Researcher: The target is the biofilm development protein YmgB/AriR from Enterobacterales: MQIEAEQTVTEISDYLNVRETPTLSEVEILGTVVSGLLSSHYPVSNKAIIEGLVRHLEQETNISNQQGCRNLLELVLLSTQDDVI

The starting design is a 92-residue minibinder: MRRRRSSDYRRLQRLALRLFSVLLRIARSKGGRARSVVESFPRLIRRAKKRRSVEELREDLRELAREVKRRVEGEASEEDIEEIEDIIEELA

Backbone model:
Amino acid sequence: MQIEAEQTVTEISDYLNVRETPTLSEVEILGTVVSGLLSSHYPVSNKAIIEGLVRHLEQETNISNQQGCRNLLELVLLSTQDDVI
Amino acid sequence: MRRRRSSDYRRLQRLALRLFSVLLRIARSKGGRARSVVESFPRLIRRAKKRRSVEELREDLRELAREVKRRVEGEASEEDIEEIEDIIEELA
Repeated sequence: MQIEAEQTVTEISDYLNVRETPTLSEVEILGTVVSGLLSSHYPVSNKAIIEGLVRHLEQETNISNQQGCRNLLELVLLSTQDDVI
Repeated sequence: MRRRRSSDYRRLQRLALRLFSVLLRIARSKGGRARSVVESFPRLIRRAKKRRSVEELREDLRELAREVKRRVEGEASEEDIEEIEDIIEELA
């Protein structure tokens, strides 16, 4: 069942909403990564988002955007630690 | 210019994420129209974040939320539409 991938995106949103508010630049970066996954017909899963953020970080030259990618990676990784079957 | 209202700016940031989360939920289920909006969302956010005032940002985000609602109304569940409406009201 693909419930895990869909719940993971929801959990990231909930975590960000409760803990710390992302900047609009971080929302933009997340949207860019997710948009790329949709265009490439990849499922939107935690793994895919992490891989997309890593690729974005590797290509990014703007120091502020690099930090935004790292912040998003930390939040996604923390969100996956709460996965339960 | 509006330095005294950083909490208002943070609230707008949170609402933008909520809107994206709802939009993405709809797009994953079956929304060809919602997918189109997700694909344009980064550009629209990029424009909104260049606003110099919280008021201009709020207006841009409110219009974005209204456009999302219009685009997904035939595809989205009642609960999703109500959440978008709540976001629009918070942006009013």

How does it sit?

Modeller: Its first two helices lie against the target helix running from L24 to L38. Binder F20 meets target L30, G31 and V34, while binder R46 and K49 form salt bridges with target E28. All structures and binding effects here are computed predictions, not experimental measurements.

Researcher: What does the binder replacement K49R do?

Modeller: Besides pairing with target E28, the lysine touches L24 and hydrogen-bonds to S25. The mutant ranks worse, with no reliable pose to explain why.

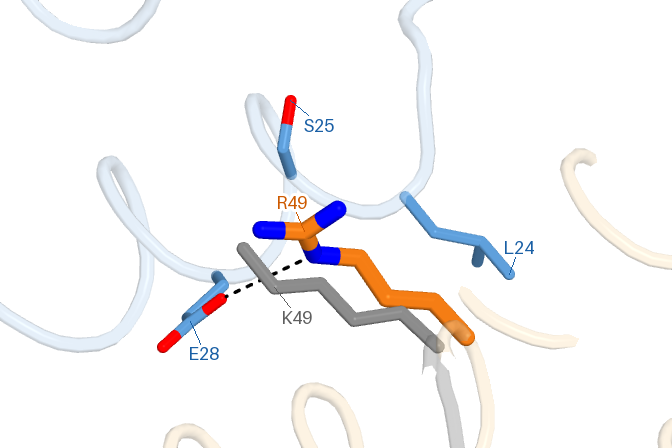
K49R near target L24, S25 and E28, with the old side chain gray, the new one orange and target residues blue. Each close-up shows one of several predicted models, with close polar atoms joined by dashes; the discussion ignores those that don't recur across predictions.

Researcher: And P42K+K49H?

Modeller: Along with that lysine, this replaces a proline resting on target G31 and T32. Predicted binding is reduced. The binder's placement is uncertain, and either replacement could be responsible.

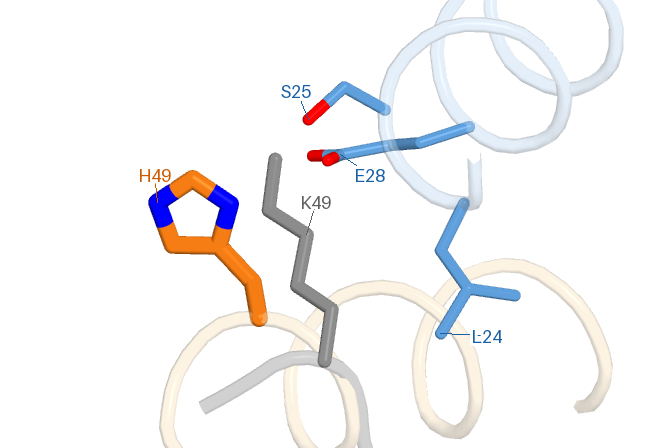
K49H overlaid on the earlier pose, near target L24, S25 and E28.

Researcher: What about S21T+V38Y+P42Y?

Modeller: S21 grazes target S13, V38 touches target L38, and P42 sits over target G31 and T32. The predicted effect is negative. No dependable pose emerges, though two tyrosines might crowd the target helix.

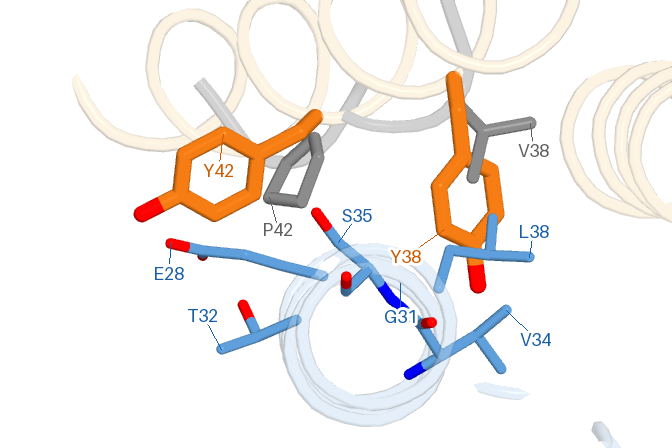
P42Y and V38Y overlaid on the earlier pose, near target G31, T32 and L38.

Researcher: Q13E?

Modeller: The glutamine lies against target T23 and L24. This mutant ranks better and becomes the best design so far. Glutamate keeps both contacts and adds a hydrogen bond to the L24 backbone, although binder R10 leaves target T21. A carboxylate probably suits the exposed backbone NH groups where this helix begins.

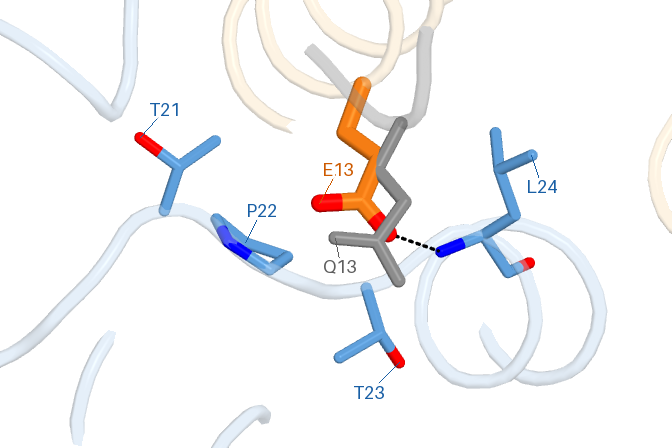
Q13E beside target T23 and L24.

Researcher: From there, E13A+E39A+K49A?

Modeller: E13 holds that backbone bond, E39 now touches target L38, and K49 engages target L24, S25 and E28. Predicted binding is sharply reduced, with no trustworthy pose. Losing several polar interactions together is a plausible cause.

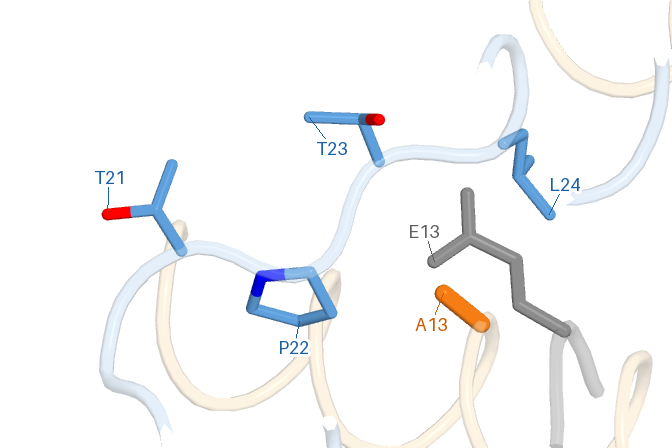
E13A beside target T23 and L24.

Researcher: How does L17F+R28Q fare?

Modeller: In the Q13E design, L17 touches target P22 and V27, and R28 hydrogen-bonds to the backbone of target V44. Predicted binding is improved, so both replacements stay. F17 keeps the leucine's contacts and adds target I12, S13, L16 and L30. Q28 preserves the backbone bond and reaches target A5. The ring may fill a hydrophobic hollow better, but its contribution is not isolated.

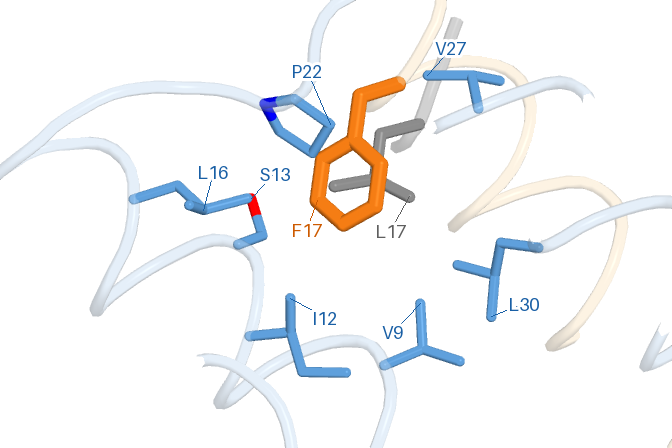
L17F among target I12, L16, P22, V27 and L30.

Researcher: And I81L?

Modeller: I81, in the fourth helix, has no lasting target contact. Predicted binding is essentially unchanged, probably because leucine has none either. Isoleucine stays.

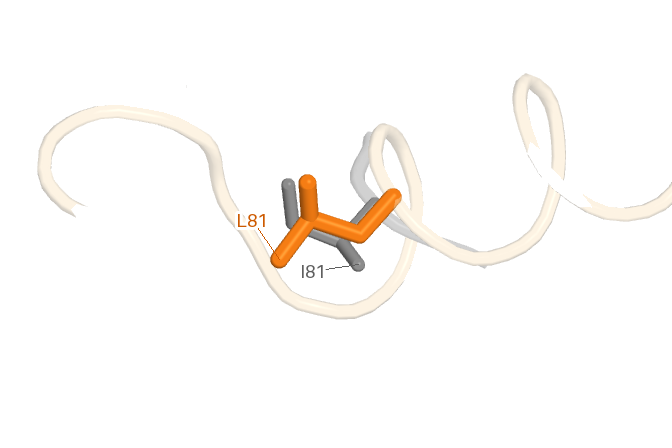
I81L, with no target residue close enough to draw.

Researcher: What about R14K+F17L+F20D?

Modeller: R14 brushes target N17 and T21, F17 occupies that hollow, and F20 covers target L30, G31 and V34. The mutant ranks far worse and cannot be placed reliably. Shrinking one ring and swapping the other for a charge probably undermines the hydrophobic center.

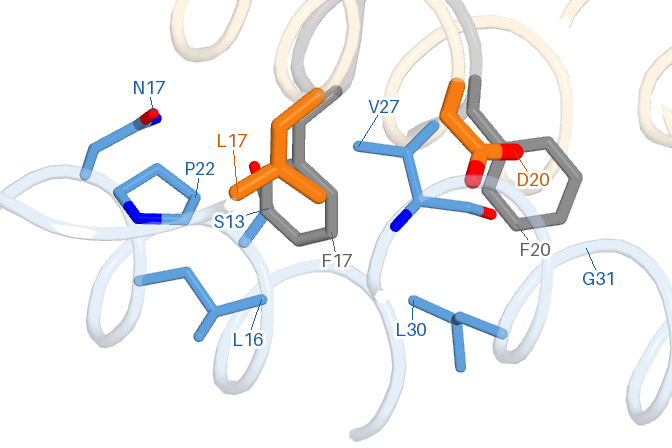
F17L and F20D near target P22, V27, L30 and G31.

Researcher: E13K+F17W+R46H?

Modeller: These alter the bond to target L24's backbone, the ring in the hollow and a salt bridge to target E28. The predicted effect is negative. K13 touches only target T21, W17 meets target P22, L30 and L75, and H46 hydrogen-bonds to E28. The lost backbone bond, shifted ring and missing charge pair could each contribute.

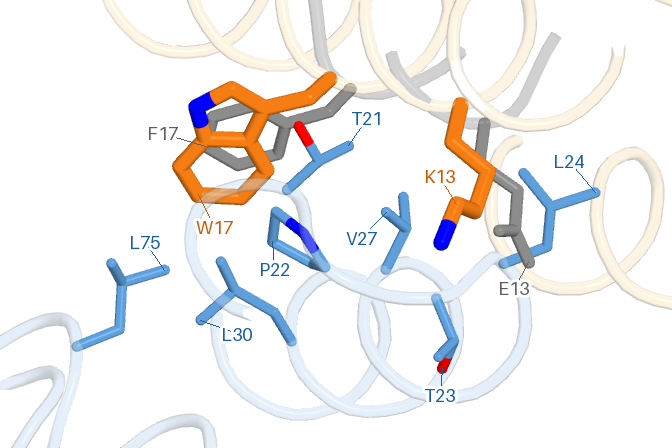
F17W and E13K near target T21, P22, L30 and L75.

Researcher: And R35W+P42Y?

Modeller: R35 rests on target L38, and P42 on target G31. Predicted binding is greatly reduced, and the pose is unresolved. Every mutant that enlarges position 42 fares worse, suggesting little room there, though each carries other replacements.

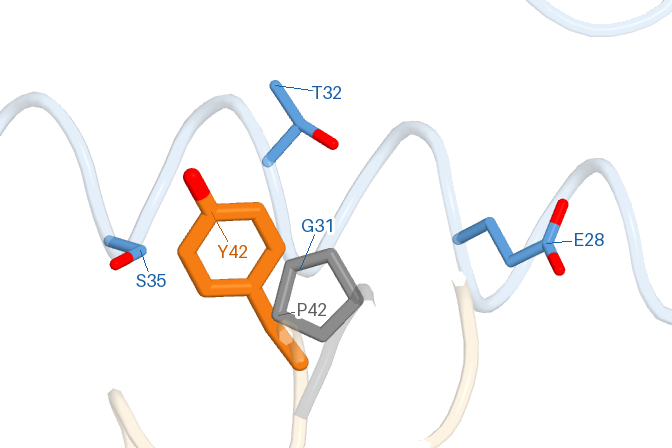
P42Y near target E28, G31, T32 and S35.

Researcher: What does E39R+K49G do?

Modeller: E39 here hydrogen-bonds to target S39, while K49 bonds to target S25 and E28. The mutant ranks about the same and is not kept. R39 retains the bond to S39, but G49 only grazes target L24. The lysine's bonds seem dispensable, unless R39 compensates.

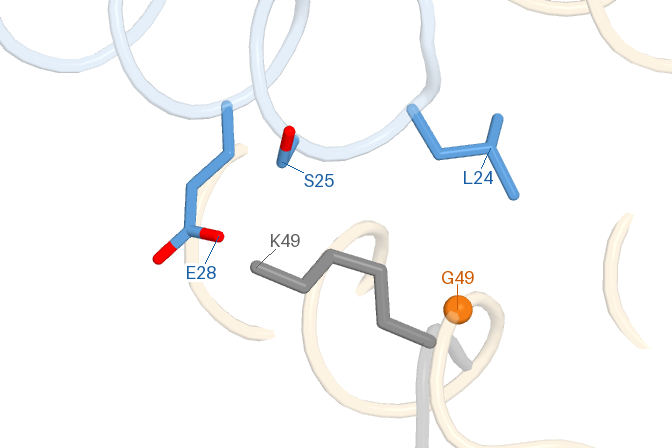
K49G near target L24, S25 and E28.

Researcher: How about R2P+F20L+L24T?

Modeller: R2, in a loop, forms a salt bridge with target E20. F20 covers target L30, G31 and V34, and binder L24 touches target V9, V34 and V44. The predicted effect is positive, making this the best design so far. P2 has no stable contact, L20 covers target V27, L30 and G31, and T24 keeps V34 and V44. Binder A27, V38 and F41 gain contacts with target L38, V34 and V27, respectively. Smaller side chains may let the helices settle closer.

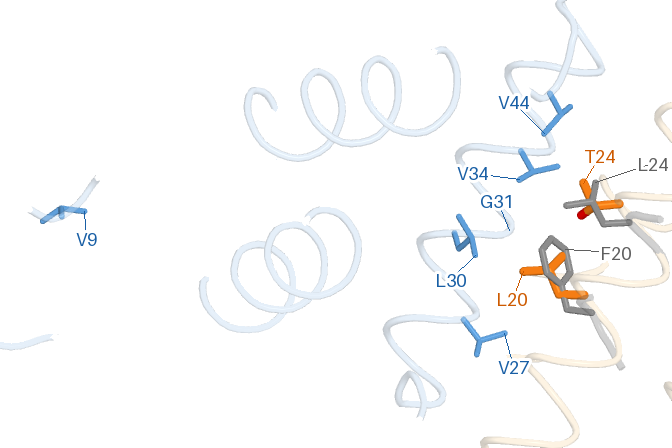
F20L and L24T near target V27, L30, V34 and V44.

Researcher: From that design, R35A+L57F?

Modeller: R35 touches target L38, and L57, in the third helix, touches target L24. The predicted effect is strongly negative. Both contacts persist, but binder Y9 loses target L24 and binder F41 loses target V27. The larger F57 may disturb nearby packing, though losing the arginine could also matter.

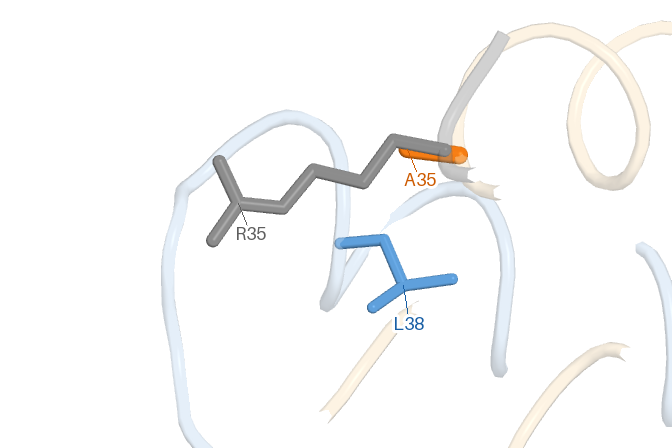
R35A beside target L38, with the old binder overlaid on the new pose.

Researcher: What does K49R do in this background?

Modeller: The lysine still engages target L24, S25 and E28. This time predicted binding is about unchanged, and lysine stays. Arginine keeps the salt bridge and touches S25 without the hydrogen bond. Its effect apparently depends on the surrounding design.

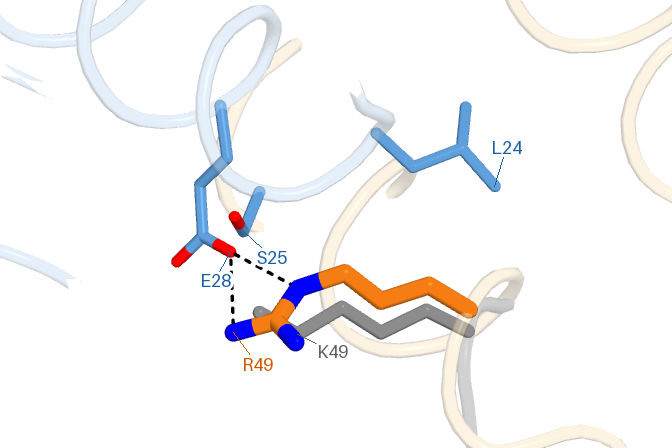
K49R beside target L24, S25 and E28.

Researcher: R35Y+V38A?

Modeller: Both original residues touch target L38, and V38 also meets target V34 and S35. The mutant ranks worse. Y35 still reaches L38, but A38 only skims S35 and L38, so alanine is probably too small for the space.

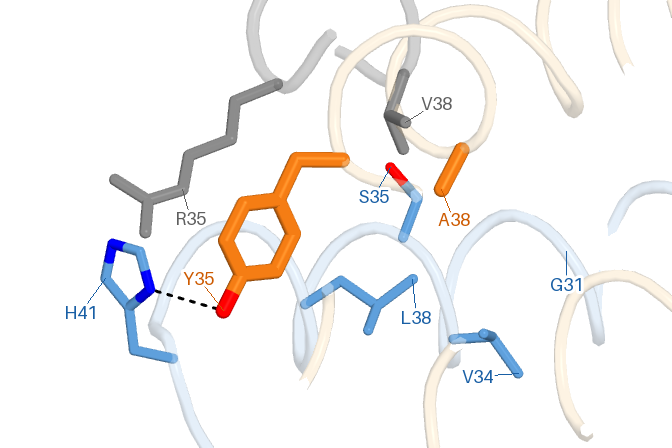
V38A and R35Y near target V34, S35 and L38.

Researcher: And R10H+V38R?

Modeller: R10 lightly touches target T21, and V38 fills that same space. Predicted binding is much reduced. H10 remains peripheral and R38 reaches target V34 and L38, but binder T24 loses target V44 and binder P42 loses target T32. A long, charged side chain may wedge the surfaces apart.

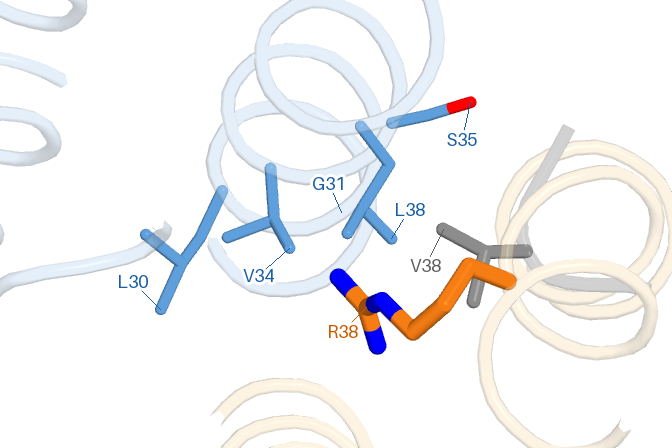
V38R near target V34, S35 and L38.

Researcher: What about Y9D+A27K?

Modeller: Y9 lies on target L24, and A27 on target L38. This ranks far worse. D9 makes no lasting contact, while K27 still touches L38. Binder S21 gains target V9, but E13 loses its backbone bond, R35 loses target L38 and V38 loses target V34. Charges at both ends of the hydrophobic strip may shift the binder.

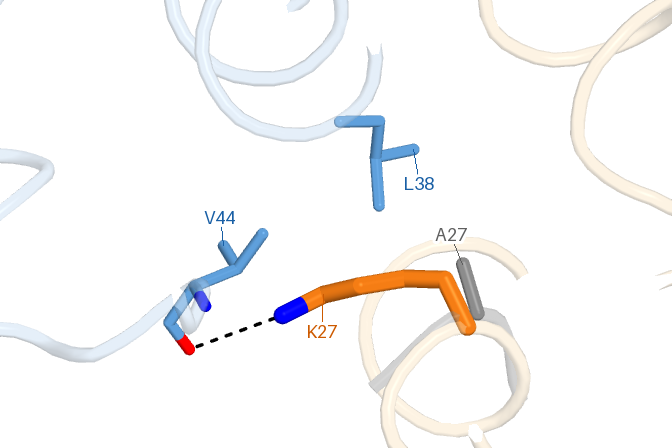
A27K near target L38 and V44, with the old binder overlaid on the new pose.

Researcher: E13K+R14P?

Modeller: E13 touches target T23 and bonds to the L24 backbone, while R14 rests on target T21. The predicted effect is negative. Both new residues touch T21, binder F17 picks up target I12 and S13, and binder S21 gains target V9. However, lysine cannot accept the backbone hydrogen bond, and proline may distort the first helix.

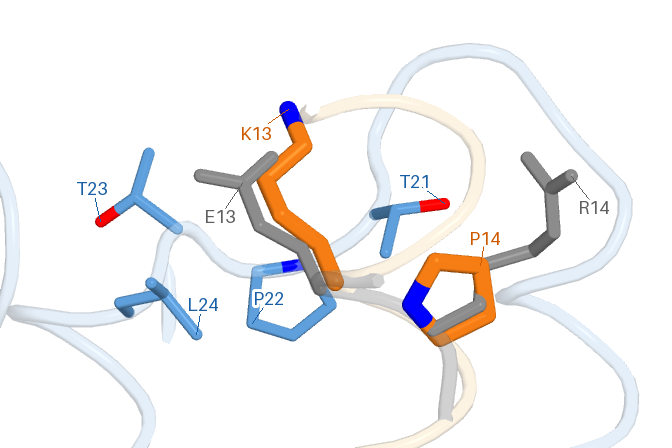
E13K and R14P near target T21, T23 and L24, with the old binder overlaid on the new pose.

Researcher: Which design is best overall?

Modeller: The one carrying R2P+Q13E+L17F+F20L+L24T+R28Q ranks far better than the start and has a confidently predicted interface: MPRRRSSDYRRLERLAFRLLSVLTRIAQSKGGRARSVVESFPRLIRRAKKRRSVEELREDLRELAREVKRRVEGEASEEDIEEIEDIIEELA

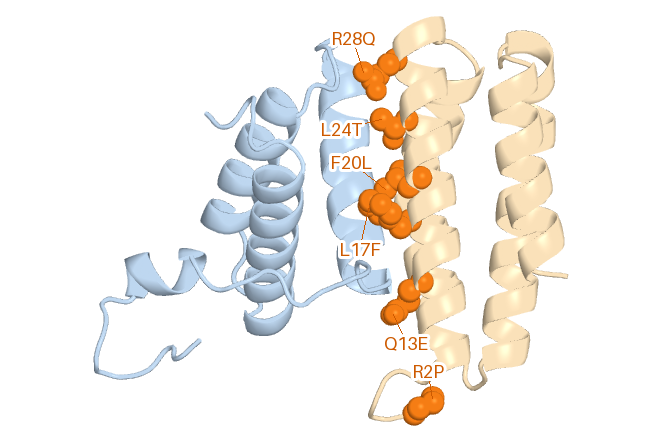
The final complex, with the target pale blue, the binder pale orange and side chains that differ from the start as orange spheres.

Researcher: What does this target want from a binder?

Modeller: The predictions favor snug hydrophobic packing along its helix. Binder F17 and L20 cover target V27 and L30, while compact T24, A27 and V38 fit around target V34 and L38. Binder P42 lies over target G31, and Y9, I45 and L57 surround target L24.

Polar contacts frame that strip. Glutamate at binder position 13, bonding to the backbone of target L24, is the only improvement shown by a single replacement. Binder Q28 bonds to the backbone of target V44, and positive side chains at 46 and 49 pair with target E28, though 49 appears more tolerant.

The warnings come from combined replacements and are therefore less certain. The predictions favor avoiding bulk at binder positions 42 and 57, lysine at 13, proline at 14, alanine at 35 or 38, and charges at 9, 20, 27 or 38.